# Side-chain swaps in a nanobody against the sulfur carrier protein ThiS

Target, ThiS from a Verrucomicrobiota bacterium: MKTEMGKIIVNGEMRECLLPCTVADLLKELDLKPTQVVVERNGEVLPKARMASVLLHHGDSVEIILPVAGG

Starting nanobody, numbered sequentially along the chain: QVQLAESGGGLVQAGGSLRLSCAASGRISSFHFLGWFRQAPGKERDFVAGIFTSDGETYYADSVKGRFTITRDNYKNTLYLQMDSLKPEDTAVYYCKGRTGSGRYGGGYSVWGQGTLVTVSS

Predicted complex (target, then binder):
């Protein structure tokens, strides 16, 4: 099991981090909970149930969307 | 918003080469990130190669390092992917992506092209 510094794109910003890591790990680093957000990985919505198991790799593009409360 | 369109896909024999183009309807310099992704049948869309436009740094998925080269031409507003030493496992629909400057949640935008099919025969 290897981790190494790599790059991912989060909402258009480059983020260096040890990869691979889970989507849940990323959210924790950003002080966000899976219940607060919708996450797309490489253009595809990621169900909340999969966030703790889906790995991010070098180059992955993540969009974190906070739904508008009370709209 | 800038739109993206891929071209250059096709059928090629293993060991061959192919160059993909991603034409933008406007300035690609407006993107912080430009990159190529691919989706093989039955698989999720995965990263291939990218450029961070602020410093021009390029990076690649391990599976394509040394074989693929990403470049851009800001004058022509085109992103390229030169694919050499192609393997059957490179068969996929290839998509280009642009992402503008960030903002917290809802800042900027991202755009994907429609995709271009690359088939590598053994």
């Amino acid at each position: 099991m290897k981790t190494e510094m790599g790059k991912i794109i989060v909402n258009g910003e480059m983020r260096e981090c040890l990869l691979p890591c889970t989507v849940a790990d990323l959210l924790k680093e950003l002080d966000l909970k899976p219940t607060q957000v919708v996450v797309e990985r490489n253009g595809e919505v990621l169900p909340k149930a999969r966030m703790a198991s889906v790995l991010l790799h070098h180059g992955d593009s993540v969009e974190i969307i906070l739904p508008v409360a009370g709209g | 918003q800038v739109q993206l369109a891929e071209s250059g896909g096709g059928l090629v024999q293993a060991g061959g080469s192919l160059r993909l183009s991603c034409a933008a309807s406007g300035r690609i310099s407006s993107f912080h990130f430009l990159g190529w992704f691919r989706q093989a049948p039955g698989k999720e869309r995965d990263f291939v190669a990218g450029i961070f436009t602020s410093d021009g740094e390029t990076y690649y998925a391990d599976s394509v390092k040394g074989r693929f080269t990403i470049t851009r031409d800001n004058y022509k507003n085109t992103l390229y992917l030169q694919m050499d030493s192609l393997k059957p496992e490179d068969t996929a629909v290839y998509y280009c992506k642009g992402r503008t400057g960030s903002g917290r949640y809802g800042g900027g935008y991202s755009v994907w092209g429609q995709g271009t099919l690359v088939t590598v025969s053994s």

All structures, and all verdicts on whether a swap strengthened, weakened or preserved binding, were computed rather than measured.

## CDR1 and CDR2 near the target's Met14

The first mutant was I28L+F52M. The binder's Ile28, in CDR1, had no lasting contact with the target, while Phe52, in CDR2, rested against the target's Ile9 and Met14. Predicted binding was enhanced, and this became the working design. Leu28 made no steady contact either, Met52 kept only Met14, and the binder's Tyr105 left the target's Leu32, Ile64 and Leu66. Flexible methionine may have fitted better than a rigid ring, but the contacts did not explain the gain.

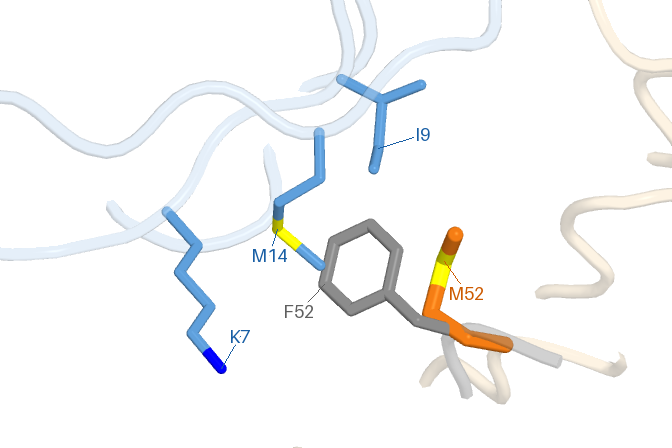
F52M beside the target's Lys7, Ile9 and Met14, with the old side chain gray, the new one orange and target residues blue. Dashes in these pictures mark polar contacts in a single prediction; the text counts only contacts that most of the models share.

H32Y+M52F changed His32 in CDR1, which grazed the target's Gly12 and Glu13, and returned Met52, which lay on the target's Met14, to phenylalanine. Modelled binding came out far weaker than for the working design. The mutant could not be placed reliably on the target. Since the starting nanobody had accommodated Phe52, suspicion fell mainly on Tyr32.

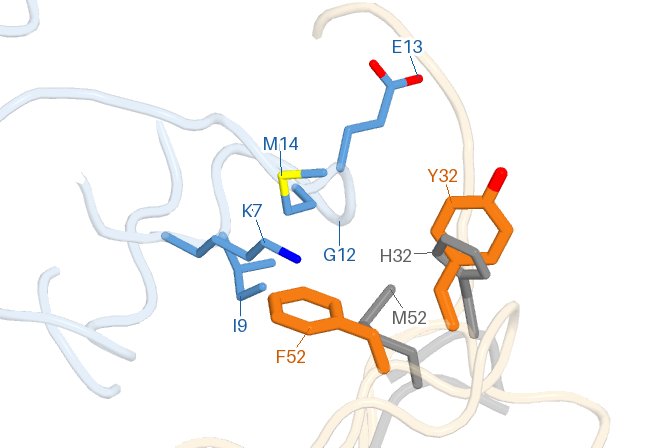
M52F and H32Y with the target's Lys7, Ile9, Gly12, Glu13 and Met14.

## CDR3 and the target's Glu63

K97N+R99Y+T100L rewrote part of CDR3. Lys97 and Arg99 both formed salt bridges with the target's Glu63. Lys97 also hydrogen-bonded to the target's Ser61, while Arg99 bonded to the backbone of its Asn11 and lay against Gly12, which Thr100 only brushed. Predicted affinity fell far behind the working design, and no dependable complex emerged. Removing both positive charges beside Glu63 was a likely cause.

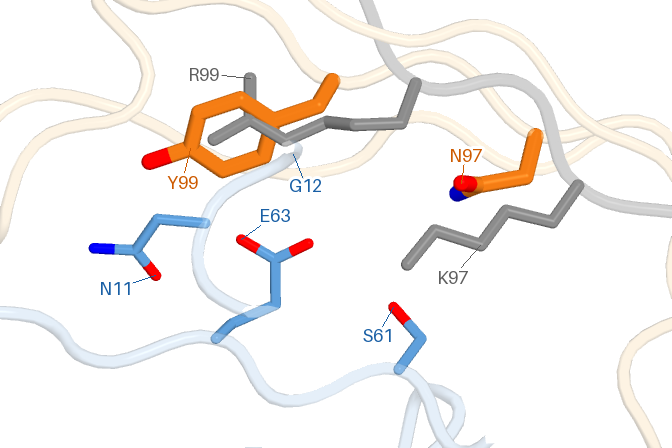
R99Y and K97N with the target's Asn11, Gly12, Ser61 and Glu63.

In F33Y+R99K+S110N, the swaps fell on Phe33, a CDR1 residue resting on the target's Ile9, and on Arg99 and Ser110, respectively paired with and just reaching the target's Glu63. I read the prediction as a loss for binding. Tyr33 stayed on Ile9, Asn110 gained a hydrogen bond to Glu63, and Lys99 kept the salt bridge. However, the bonds from binder positions 99 and 102 to the target's Asn11 backbone disappeared. Lysine may have supplied the charge without the reach of arginine's guanidinium group.

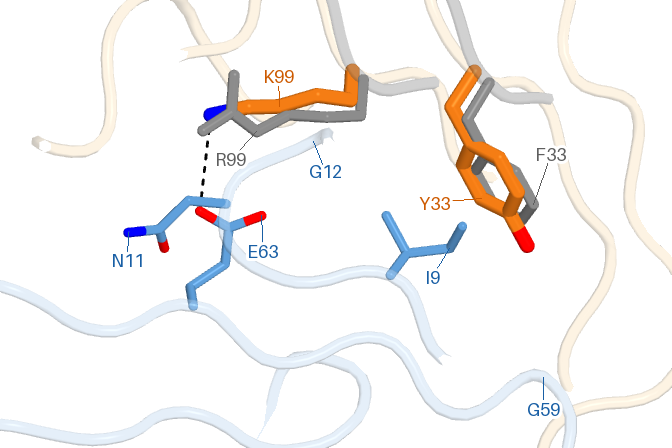
R99K and F33Y with the target's Ile9, Asn11, Gly12, Gly59 and Glu63.

Next came Y59H+K97R+G101S. Tyr59, in CDR2, lightly touched the target's Ile9 and His58, Lys97 held its Ser61 and Glu63, and Gly101 skimmed its Glu13. Computed binding was diminished. Yet His59 settled against the target's Lys7 and His58, Ser101 hydrogen-bonded to Glu13, and the binder's Arg45 gained a backbone bond to the target's Glu44. Arg97 kept the polar links but no longer packed on Ser61, so poorer fit may have outweighed the additions.

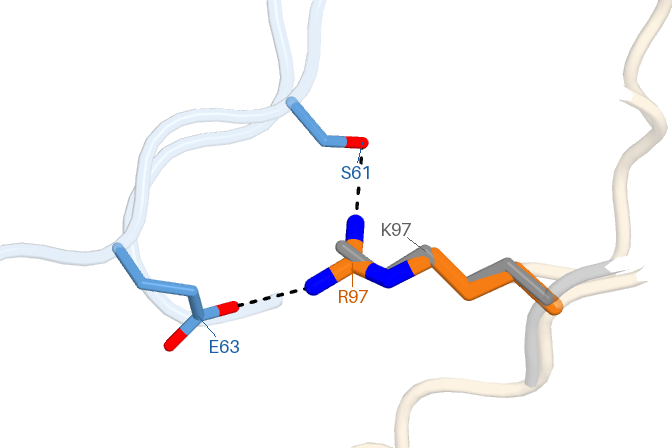
K97R with the target's Ser61 and Glu63.

## The loops facing the target's Lys7 to Glu13

F33W+E57D+T100I altered Phe33 on the target's Ile9, Thr100 near its Gly12, and Glu57, a CDR2 residue salt-bridged to its Lys7. Binding was predicted to be much weaker than for the working design, with no trustworthy arrangement of the two proteins. Tryptophan may have been too bulky or aspartate too short, though the swaps could not be separated.

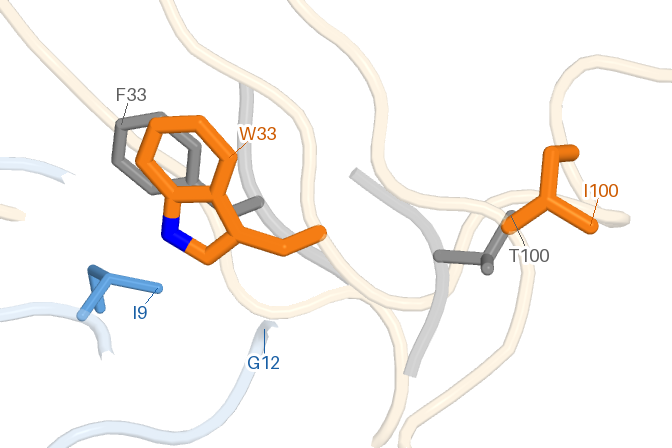
F33W and T100I with the target's Ile9 and Gly12.

H32Y was then tried alone, replacing the histidine at the edge of the target's Gly12 and Glu13. Its computed affinity came out well behind the working design. The model found no convincing way to dock it, so this swap sufficed to upset the predicted complex. The larger ring perhaps crowded the target's turn or disturbed the binder's own loops.

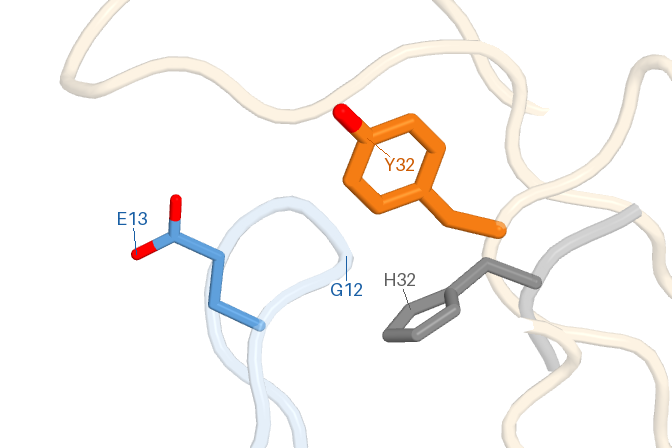
H32Y with the target's Gly12 and Glu13.

E57D+S102I+G107S involved Glu57, partner of the target's Lys7, and CDR3 residues Ser102 and Gly107. Ser102 hydrogen-bonded to the target's Asn11 backbone and, through its own backbone, to Glu13, while Gly107 had no regular partner. I counted this as a predicted loss. Asp57 lost the salt bridge, probably because it was shorter, Ile102 merely leaned on Glu13, and Ser107 stayed free. A new bond from the binder's His32 to the target's Gly12 backbone, and Tyr105's return to the target's Leu32 and Ile64, evidently did not compensate.

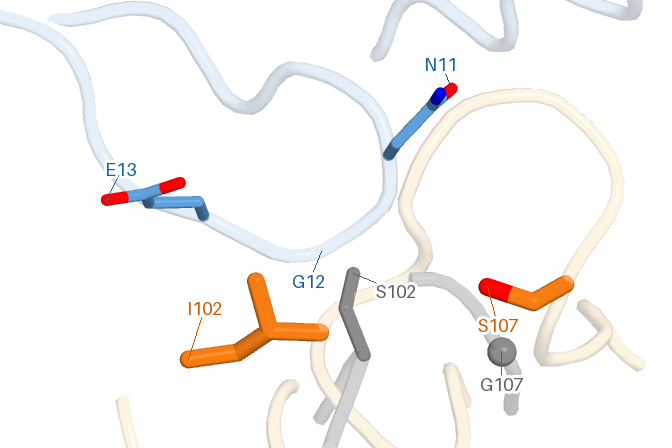
S102I and G107S with the target's Asn11, Gly12 and Glu13.

H32Y+S102N combined swaps at His32, close to the target's Gly12 and Glu13, and Ser102, bonded to its Asn11 and Glu13. Modelled binding was sharply diminished, and the binding geometry was left uncertain. Tyr32 had done as much alone, so this said little about Asn102.

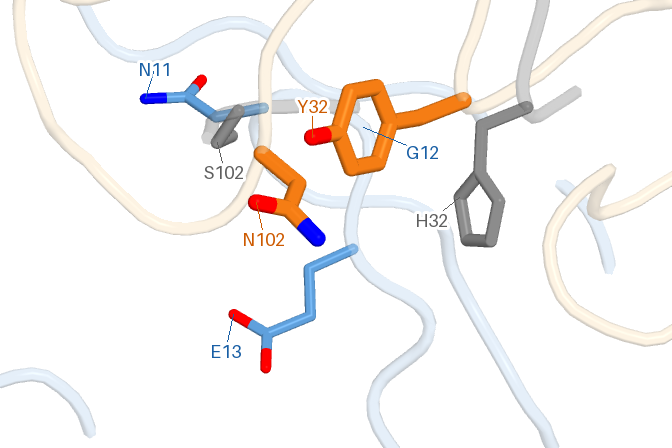
S102N and H32Y with the target's Asn11, Gly12 and Glu13.

H32D+F33D+E57D put aspartate in place of His32 near the target's Glu13, Phe33 on its Ile9 and Glu57 opposite its Lys7. Predicted binding came out far below the working design. No credible complex was obtained. Acidic groups next to Glu13 and against hydrophobic Ile9 could have brought both repulsion and the cost of burying a charge.

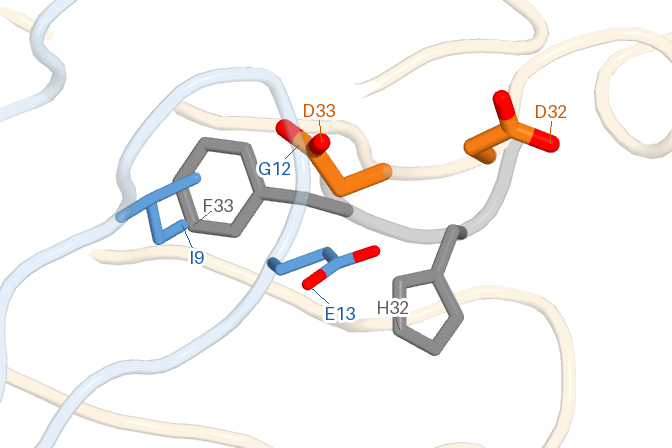
F33D and H32D with the target's Ile9, Gly12 and Glu13.

## CDR2 and CDR3 between the target's His58 and Glu13

Y59G removed the binder's ring that lightly touched the target's Ile9 and His58. Set against the working design, its predicted affinity came out behind. Gly59 had no steady contact, suggesting that even a loosely engaged side chain had been useful, or that glycine made the strand too flexible.

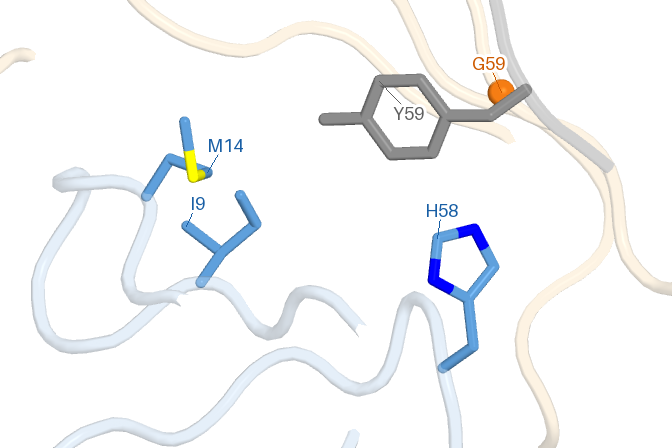
Y59G with the target's Ile9, Met14 and His58.

G101S+S102T+S110T enlarged small CDR3 residues: Gly101 beside the target's Glu13, Ser102 bonded to its Asn11 and Glu13, and Ser110 near its Glu63. I took the prediction as a heavy loss. The nanobody had no well-defined position on the target. Added bulk and branching may have reshaped the loop, but no single swap could be blamed.

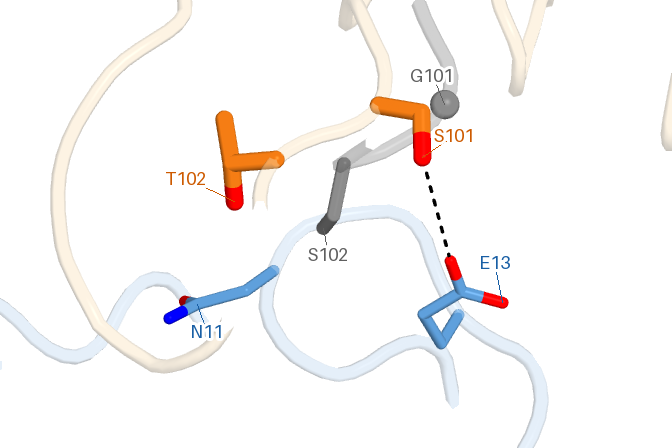
S102T and G101S with the target's Asn11 and Glu13.

H32K+G101L replaced His32 and Gly101, both in marginal contact with the target's Glu13. Computed binding was reduced. Lys32 found no stable partner despite the nearby acid, and Leu101 lay against Glu13. The binder's Tyr59 gained the target's Lys7 and Tyr105 regained its Leu32 and Ile64, but Ser102 lost its bond to the Asn11 backbone. As with G101S, filling the glycine position may have strained the loop.

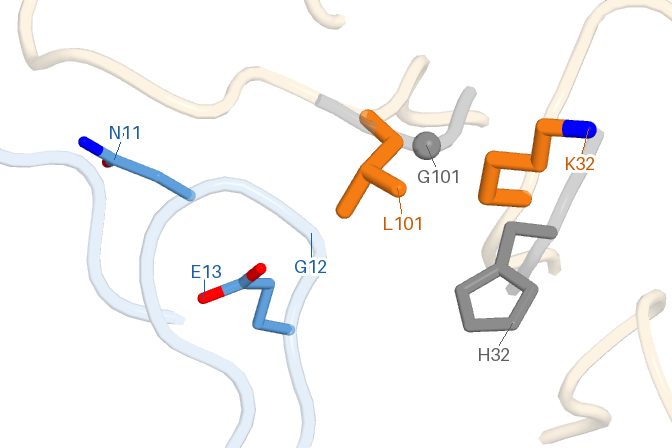
G101L and H32K with the target's Asn11, Gly12 and Glu13.

M52Y+Y59L+R99N changed Met52 on the target's Met14, Tyr59 near its Ile9 and His58, and Arg99, which spanned its Asn11, Gly12 and Glu63. Binding was predicted to be far weaker than for the working design, and the complex could not be modelled with confidence. Loss of Arg99's charge was a plausible cause, as it had been with R99Y, though the CDR2 swaps were not tested apart here.

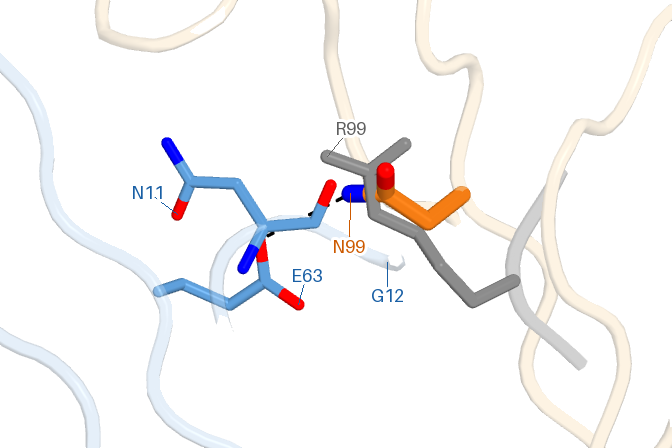
R99N with the target's Asn11, Gly12 and Glu63.

F33Y+S54R+S102N revisited Phe33 on the target's Ile9 and Ser102 at its Asn11 and Glu13, and also changed Ser54, a CDR2 residue with no lasting contact. Predicted affinity came out ahead, making this the working design. Tyr33 kept Ile9, Arg54 had no steady partner, and Asn102 only grazed Glu13, so serine's hydrogen bonds were dispensable here. The binder's Tyr105 regained the target's Leu32, Ile64 and Leu66. That hydrophobic packing may have helped, although it had partly returned in mutants predicted to be weaker, and no one swap could take the credit.

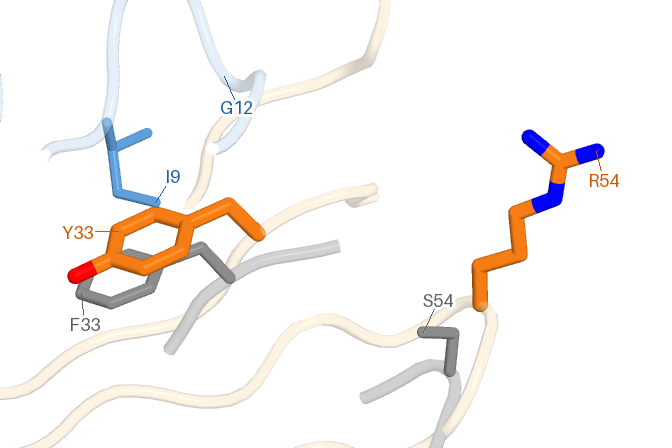
F33Y and S54R with the target's Ile9 and Gly12.

Y59L was tried alone on this design, where the binder's Tyr59 rested on the target's Ile9. I read it as a predicted gain, and it was carried forward. Leu59 packed against the target's Lys7, Met14 and His58, and the binder's Glu57 gained contact with Met14, while its Phe47 left His58. A compact hydrophobic side chain probably filled this space better than tyrosine, polar histidine or glycine. The result also pointed away from Leu59 as the cause of trouble in M52Y+Y59L+R99N.

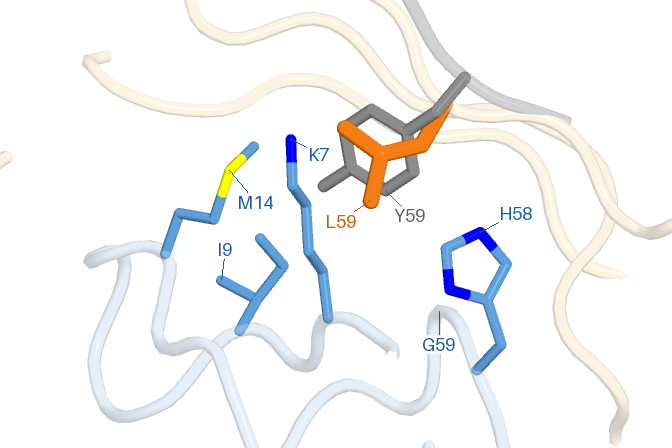
Y59L with the target's Lys7, Ile9, Met14, His58 and Gly59.

## The interface as a whole

The best design carried I28L+F33Y+F52M+S54R+Y59L+S102N. It was predicted to bind far better than the starting nanobody, with a confidently modelled interface.

Final sequence: QVQLAESGGGLVQAGGSLRLSCAASGRLSSFHYLGWFRQAPGKERDFVAGIMTRDGETLYADSVKGRFTITRDNYKNTLYLQMDSLKPEDTAVYYCKGRTGNGRYGGGYSVWGQGTLVTVSS

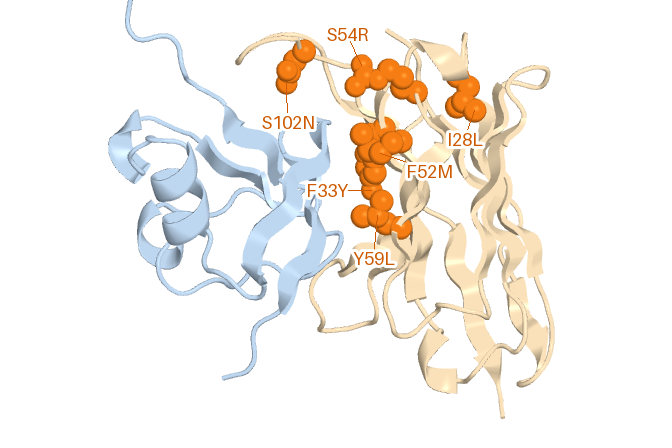
The final complex, with the target pale blue, the binder pale orange and side chains that differ from the start as orange spheres.

The predictions favored a binder with Lys97 and Arg99 against the target's Glu63, and Glu57 long enough to reach its Lys7. Between these charges they favored moderately sized, largely hydrophobic residues: Tyr33 or Phe33 on the target's Ile9, Met52 on its Met14, and Leu59 among its Lys7, Met14 and His58. The binder's His32 ended up hydrogen-bonded to the target's Glu13, and Tyr105 lay on its Leu32 and Leu66.

The framework also carried the modelled interface, though it was never varied. The binder's Phe37, Arg45 and Trp112 gathered around the target's Asn42, and Phe47 covered its Gly59. The binder's Gln39 bonded to the target's Glu44, and the binder's Glu44 paired with the target's Arg41 and Arg50.

The predictions argued most directly against tyrosine at binder position 32 and glycine at 59. On the weaker evidence of combined swaps, they also disfavored replacing Lys97 or Arg99 even with the other basic residue, shortening Glu57, enlarging Gly101, and putting tryptophan or aspartate at 33. Added contacts alone did not ensure better predicted binding.